Mutating a nanobody against a bacterial plasmid stabilization protein

The starting design is a 114-residue nanobody that sits against the helices and one strand of a bacterial plasmid stabilization protein.

Target sequence: MPKRIRIAAEAEEELRSAIAWYNERRPKLGDELYAEAVDALDRLRETPVGAVPAHGSTAVPAPGSTAKDPVWRVFLKRFPYSVVYMVKGEEIQVIAFAHFKRRPGYWRK

Starting nanobody: QVQLQESGGGLVQAGGSLRLSCAASGSKLSEPFIGWYRQAPGKQREFVAISGEQRKNAAGSVKGRFTISRDNAKNTVYLQMNSLEPEDTAVYYCNVLNEPSYYWGQGTQVTVSA

Backbone model:
């Protein structure tokens, strides 16, 4: 069964800002970012409940991940962003849409 | 829980127009990103248009023919489709990305006959 996705307000705002930034530089480029973000979210919903993504998946441990409090990320294909998330039961909690140049782990306090 | 309901699809002759609606219920939309996608038989779902910021952008293949607008009081986004061509035939889906999640509608069929 697909998991539920919860998107933190901060993550949503990061995506809004990124879309606006790309669209200011080139028409429609931010729309492609949005489409890739939605694709990534769809893939996350299909991720089984578990501690470790399957081999060959794009999900990897994110900076600030611990055994007690695992944090994962998946990278977008064309854009220097990752979706940073946690898995809590049947819910995936997206906590950041993080640009590669942001301080690793900034999504933690 | 947000629920999305697309409507306004149907059969139309080439050169005609349709207006699709995507109504959200279960939560108020507050400046959401609302996108329209479509999927023709045997093809992958493709992006059509987005509204959510100061910009309303459409994919290049439909640019100038499709216009997206929104009515926040009704929690509804519209896709005005003009000068329709047979290659516009597809199931059209809306998608909303807005706290606390993102959501897909069930789709509405658009069929454009030659």
């Amino acid at each position: 069964m697909p998991k539920r996705i919860r998107i933190a307000a901060e993550a949503e705002e990061e995506l809004r800002s990124a879309i606006a930034w790309y669209n200011e530089r080139r028409p429609k480029l931010g729309d492609e970012l949005y489409a890739e973000a939605v694709d990534a979210l769809d893939r996350l919903r299909e991720t089984p409940v578990g501690a470790v993504p399957a081999h060959g998946s794009t999900a990897v441990p994110a900076p600030g991940s611990t055994a007690k409090d695992p944090v994962w990320r998946v990278f977008l294909k064309r854009f220097p962003y990752s979706v940073v998330y946690m898995v809590k039961g049947e819910e995936i909690q997206v906590i950041a849409f993080a640009h590669f140049k942001r301080r690793p782990g900034y999504w933690r306090k | 829980q947000v629920q999305l309901q697309e409507s306004g699809g149907g059969l139309v002759q080439a050169g005609g127009s349709l207006r699709l609606s995507c109504a959200a219920s279960g939560s108020k939309l507050s400046e959401p990103f609302i996108g329209w996608y479509r999927q023709a038989p045997g093809k992958q779902r493709e992006f059509v248009a987005i509204s959510g910021e100061q910009r309303k952008n459409a994919a290049g293949s439909v640019k100038g023919r499709f216009t997206i607008s929104r009515d926040n009081a009704k929690n509804t986004v519209y896709l005005q489709m003009n000068s329709l061509e047979p290659e516009d035939t597809a199931v059209y889906y809306c998608n909303v990305l807005n706290e606390p999640s993102y959501y897909w509608g069930q789709g509405t069929q658009v069929t454009v006959s030659a």

All structures and effects described here come from computation, not experiment. Residues are numbered sequentially along each chain, without an antibody numbering scheme.

The nanobody's CDR3 loop runs along the target strand at Ile5 and Ile7 and reaches the helix bearing Asp42. CDR1 lies by target Arg16 and Ile19, while CDR2 and the framework cover target Asp31 and Tyr34. Each mutant is built on the best design so far, called the baseline.

The first mutant changes proline 32 to tyrosine, arginine 55 to histidine and asparagine 98 to glutamate. Arg55 rests on target Asn23, while Pro32 grazes target Arg16 and Asn98 grazes both Glu12 and Arg16. For this binder, predicted association is disfavored relative to the baseline. No reliable pose emerges, and the loss cannot be assigned to any one mutation.

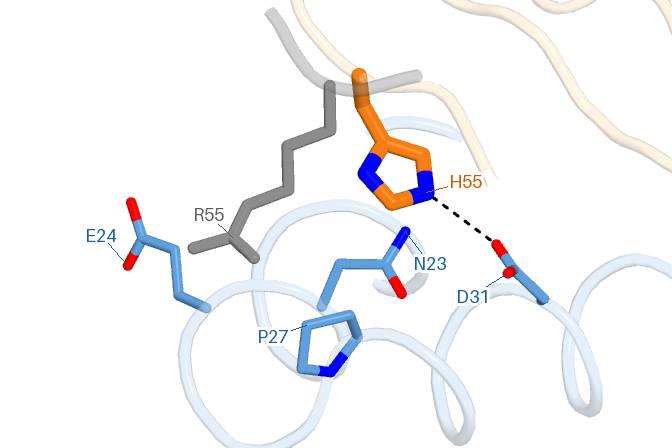
Arginine 55 to histidine near target Asn23, Glu24, Pro27 and Asp31, with the old side chain gray, the new one orange and target residues blue. In every panel, a dashed line is a polar contact in that particular model; the text goes by what most predictions agree on, which may be fewer bonds.

Asparagine 98 to glutamine lengthens the CDR3 side chain that skims target Glu12 and Arg16. Predicted binding is enhanced, and this mutant becomes the baseline. Gln98 only brushes Glu12, so its own contacts explain little. Small shifts elsewhere may contribute: binder Tyr102 reaches target Val38, and binder Lys63 no longer holds its positive charge close to target Lys28.

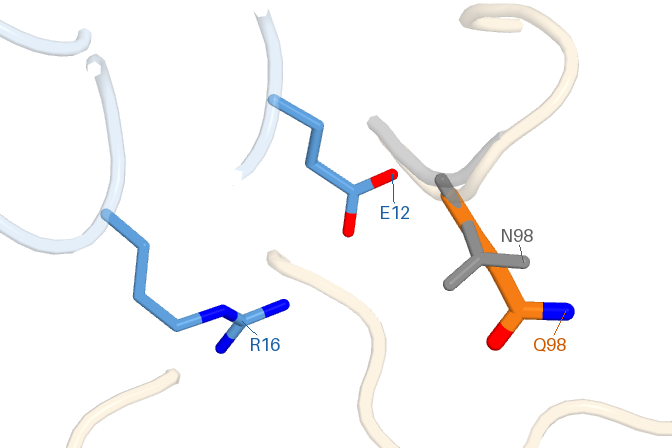
Asparagine 98 to glutamine, with target Glu12 and Arg16.

Glutamate 99 to glycine strips the side chain from a residue that lies against target Ala9 and makes a backbone hydrogen bond to Glu12. When this is modeled, the complex is greatly destabilized. The binder has no dependable placement, perhaps because glycine both removes packing and loosens CDR3.

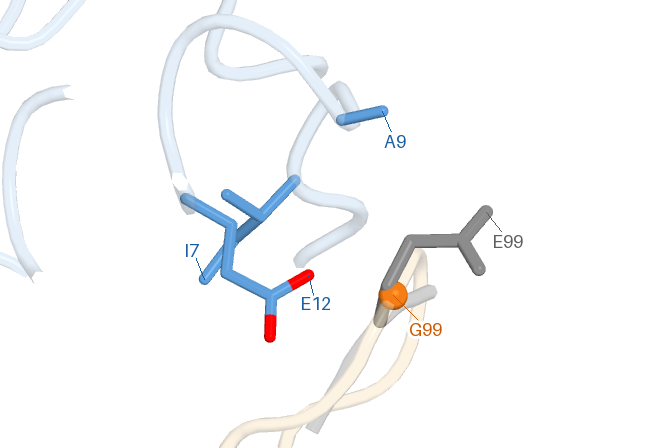
Glutamate 99 to glycine, with target Ile7, Ala9 and Glu12.

Tyrosine 102 to aspartate replaces a CDR3 ring nestled among target Ile5, Val38, Leu41 and Asp42. The tyrosine also hydrogen bonds to the backbone of Leu41 and Asp42 and to the Asp42 side chain. With aspartate, computed binding comes out far weaker than for the baseline. No convincing pose is found. A short acid probably cannot fill the space and would repel Asp42.

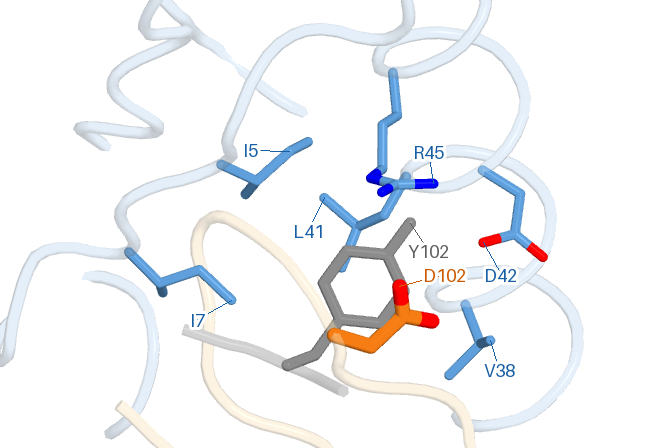
Tyrosine 102 to aspartate, laid onto the earlier design's pose, with target Ile5, Val38, Leu41 and Asp42.

Phenylalanine 33 to methionine alters a CDR1 residue touching target Arg16, Ile19 and Tyr34. Association is predicted to be favored over the baseline, and the mutation is kept. Met33 contacts target Leu15, Arg16 and Tyr34 and adds a backbone hydrogen bond to Tyr34. A flexible hydrophobic chain may fit between these helices better than a rigid ring.

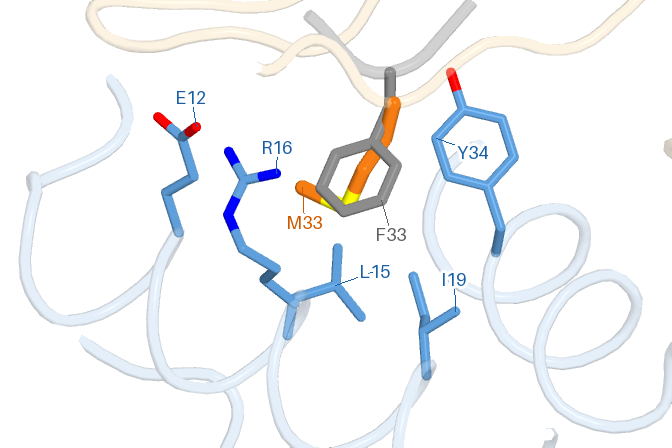
Phenylalanine 33 to methionine, with target Leu15, Arg16, Ile19 and Tyr34.

Serine 101 to tryptophan changes a CDR3 residue that hydrogen bonds to the backbone of target Ile5. Modeled binding is diminished. Trp101 loses that bond and hardly reaches target Ile7, and binder Met33 loses its bond to target Tyr34. The strand edge seems to suit a small hydroxyl better than a bulky ring.

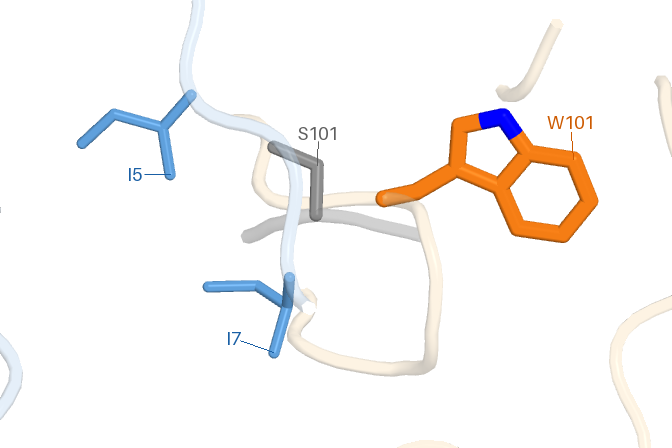
Serine 101 to tryptophan, with target Ile5 and Ile7.

Tyrosine 102 to phenylalanine removes only the hydroxyl from the residue bonded to target Leu41 and Asp42. In the model, the complex is strongly destabilized. Phe102 retains most of the packing but none of the hydrogen bonds, and neighboring Ser101 loses its bond to target Ile5. This suggests that the hydroxyl anchors this part of CDR3.

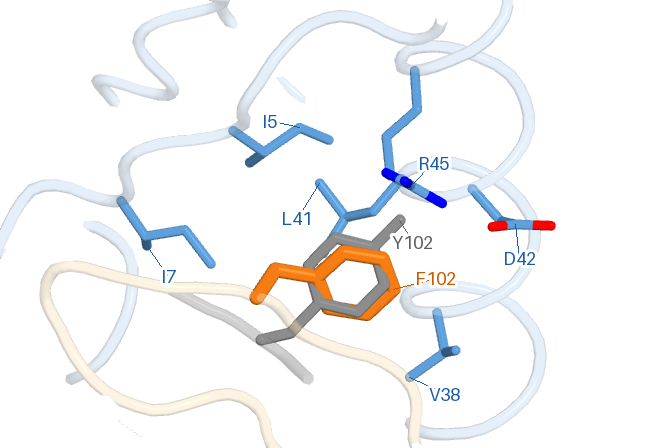
Tyrosine 102 to phenylalanine, with target Ile5, Val38, Leu41, Asp42 and Arg45.

Glutamate 31 to arginine reverses the charge of a CDR1 residue whose only contact is a backbone hydrogen bond to target Arg16. With arginine, predicted binding comes out stronger, giving a new baseline. Arg31 keeps that bond, lies along Arg16 and forms a salt bridge with target Glu13. These gains apparently outweigh bringing two positive charges together.

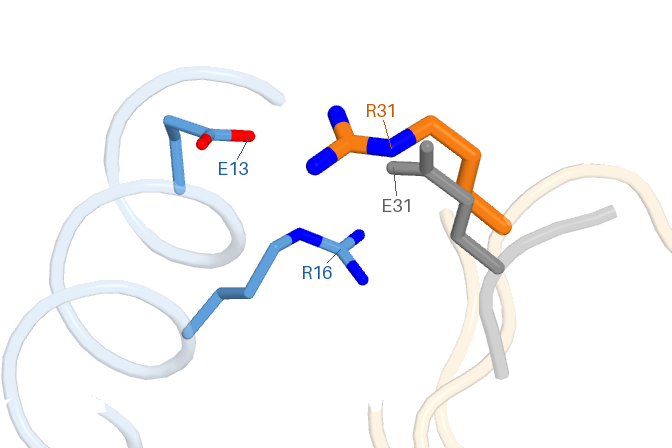
Glutamate 31 to arginine, with target Glu13 and Arg16.

Tyrosine 102 to tryptophan enlarges the ring held between the target strand at Ile5 and Ile7 and the helix from Val38 to Arg45. For this binder, computed association is heavily disfavored relative to the baseline. Its placement is uncertain, but the larger indole probably cannot reproduce tyrosine's fit and hydrogen bonds.

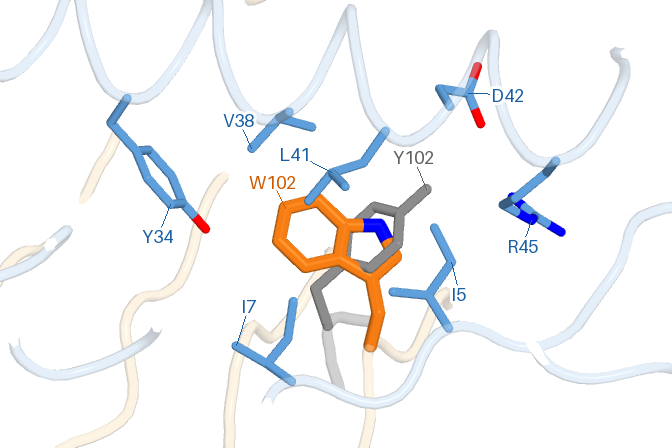
Tyrosine 102 to tryptophan, with target Ile5, Ile7, Tyr34, Val38 and Asp42.

The next mutant combines arginine 31 to aspartate, arginine 55 to leucine and glutamate 99 to tyrosine. In the baseline, Arg31 engages target Glu13 and Arg16, Arg55 has no lasting contact, and Glu99 meets target Ala9 and Glu12. Predicted binding is enhanced, and all three mutations carry forward.

Binder Asp31 now forms a salt bridge with target Arg16. Leu55 lies against target Arg16 and Ile19, with a backbone hydrogen bond to Asn23. Tyr99 keeps the glutamate's contacts, covers target Ala8 and hydrogen bonds to Arg6. More of CDR2 also engages, as Glu53 makes a backbone bond to target Arg16 and Lys56 meets target Ala20 and Glu24. Charge pairing and broader packing may both help, but no single mutation can take the credit.

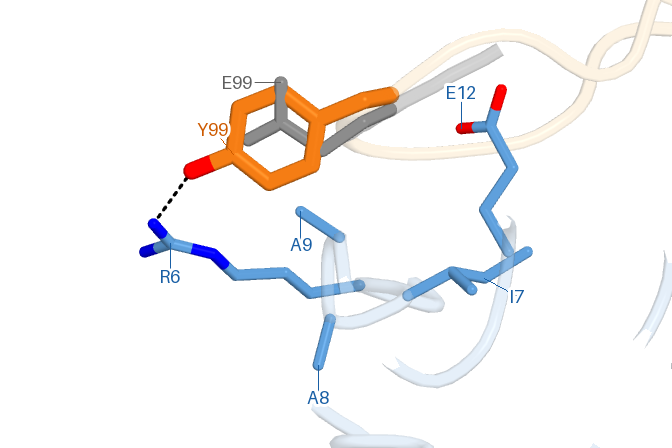
Glutamate 99 to tyrosine, with target Arg6, Ala8, Ala9 and Glu12.

Tyrosine 102 to glycine removes the whole side chain that spans from target Ile5 to Asp42. When this is modeled, the complex is severely destabilized. No trustworthy pose remains, presumably because the ring's packing and the hydroxyl's bonds disappear together.

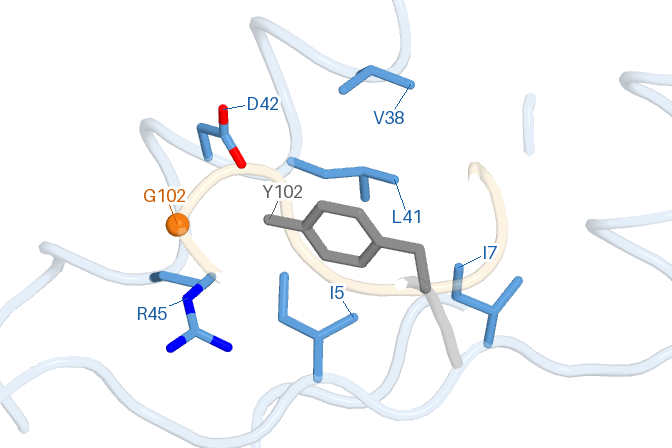
Tyrosine 102 to glycine, laid onto the earlier design's pose, with target Ile5, Val38, Leu41 and Asp42.

Leucine 55 to threonine puts a shorter, polar residue where CDR2 meets target Arg16, Ile19 and Asn23. With threonine, expected binding comes out far weaker than for the baseline. Thr55 makes no persistent contact, and binder Glu53 and Lys56 lose theirs too. Leucine's hydrophobic reach may be what holds this loop against the helix.

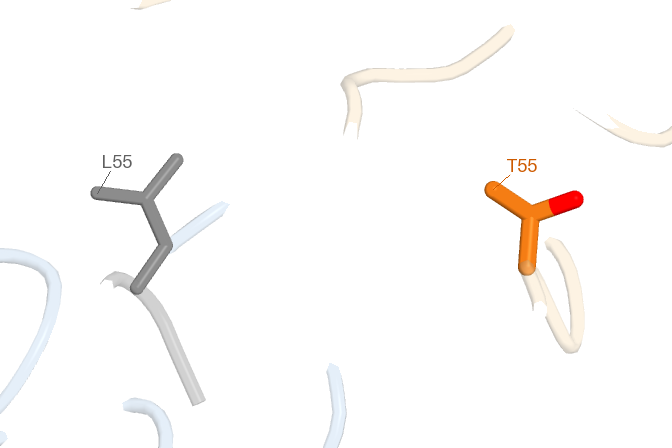
Leucine 55 to threonine, with the old binder laid onto the new pose and no target residue near enough to draw.

Aspartate 31 to glutamate adds one methylene to the binder acid paired with target Arg16. Association is predicted to be disfavored relative to the baseline. The backbone bond survives, but the salt bridge goes, as do the contacts of binder Glu53 and Leu55 with Arg16. Since the charge is unchanged, geometry is the likely cause.

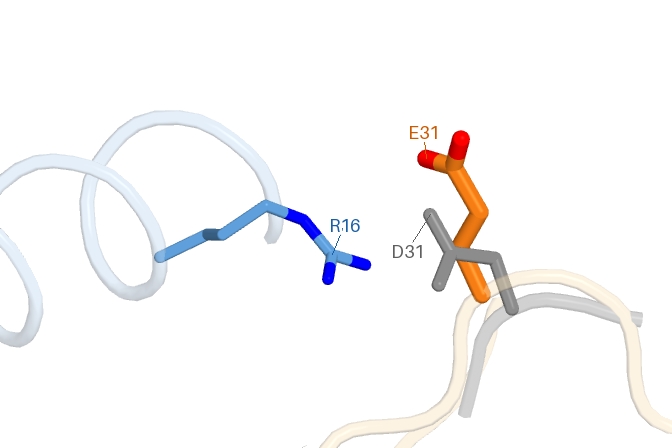
Aspartate 31 to glutamate, with target Arg16.

Aspartate 31 to threonine swaps the same partner of target Arg16 for a short, neutral residue. Computed binding is diminished. Thr31 keeps only the backbone bond, and CDR2 again loses contacts with Arg16. In this baseline, aspartate may hold that arginine where CDR2 can use it.

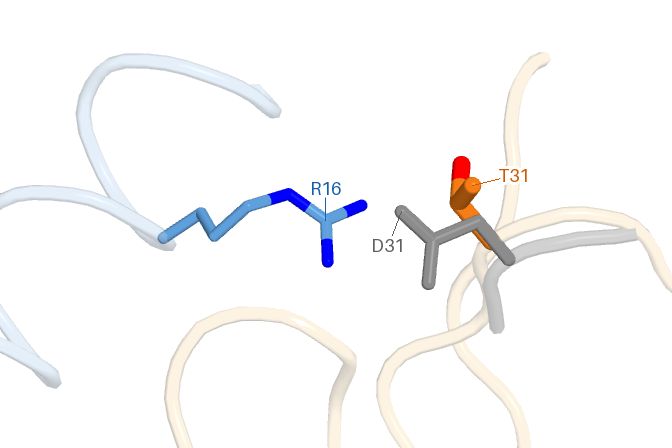
Aspartate 31 to threonine, with target Arg16.

Glutamate 53 to tyrosine changes the CDR2 residue with a backbone bond to target Arg16. The modeled complex is greatly destabilized. Tyr53 scarcely meets Arg16, and binder Leu55 and Lys56 lose contacts as well. The ring may displace the loop, or the lost negative charge may matter near the arginine.

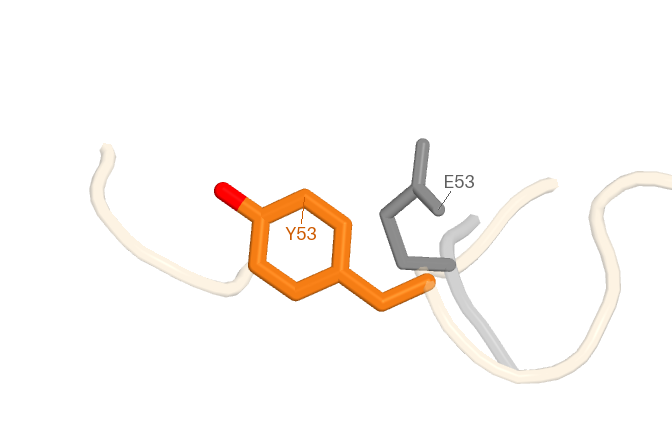
Glutamate 53 to tyrosine, with no target residue near enough to draw.

Another mutant joins lysine 56 to valine, glutamine 98 to methionine and tyrosine 99 to valine. Lys56 rests on target Ala20 and Glu24, Gln98 skims target Glu12, and Tyr99 engages target Arg6, Ala8, Ala9 and Glu12. With these mutations, predicted binding comes out far weaker than for the baseline. Val56 holds no stable contact, Met98 stays marginal, and Val99 keeps Ala9 and Glu12 but loses Arg6 and Ala8. The shorter side chains may lack reach, though the three effects cannot be separated.

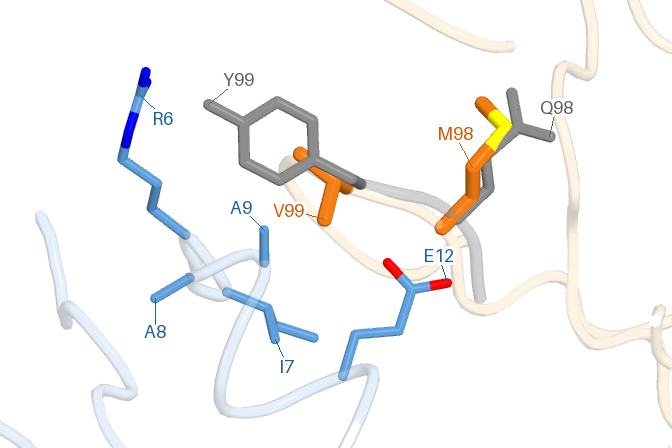
Tyrosine 99 to valine and glutamine 98 to methionine, with target Arg6, Ala8, Ala9 and Glu12.

The best design overall differs from the start by Asp31, Met33, Leu55, Gln98 and Tyr99. It is predicted to bind far better, with a confidently modeled interface.

Final nanobody: QVQLQESGGGLVQAGGSLRLSCAASGSKLSDPMIGWYRQAPGKQREFVAISGEQLKNAAGSVKGRFTISRDNAKNTVYLQMNSLEPEDTAVYYCNVLQYPSYYWGQGTQVTVSA

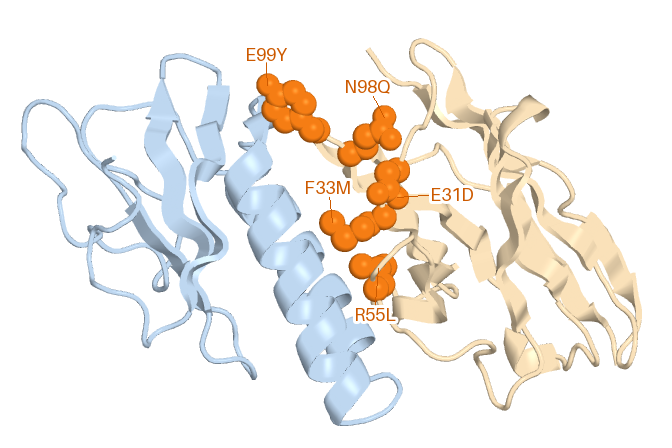
The whole final complex, with the target pale blue, the binder pale orange and the side chains that differ from the start as orange spheres.

Against this target, the predictions favor a CDR3 anchored by Tyr102, whose ring fits between strand and helix while its hydroxyl bonds to target Leu41 and Asp42. Aspartate, phenylalanine, tryptophan and glycine all fare far worse there. Nearby, they favor a small hydrogen-bonding serine over tryptophan at binder position 101, and glutamine over asparagine at 98. Position 99 appears to need a side chain that can pack, with tyrosine in the best combination and glycine to be avoided.

Around target Arg16, the predictions favor a flexible hydrophobic methionine at binder position 33 and leucine at 55, with Glu53 and probably Lys56 left in place. Arginine improves on glutamate at 31 in an earlier baseline, but once CDR2 is engaged, the short acid aspartate outperforms both glutamate and threonine. Changes that loosen CDR2 from the helix, such as threonine at 55 or tyrosine at 53, are strongly disfavored.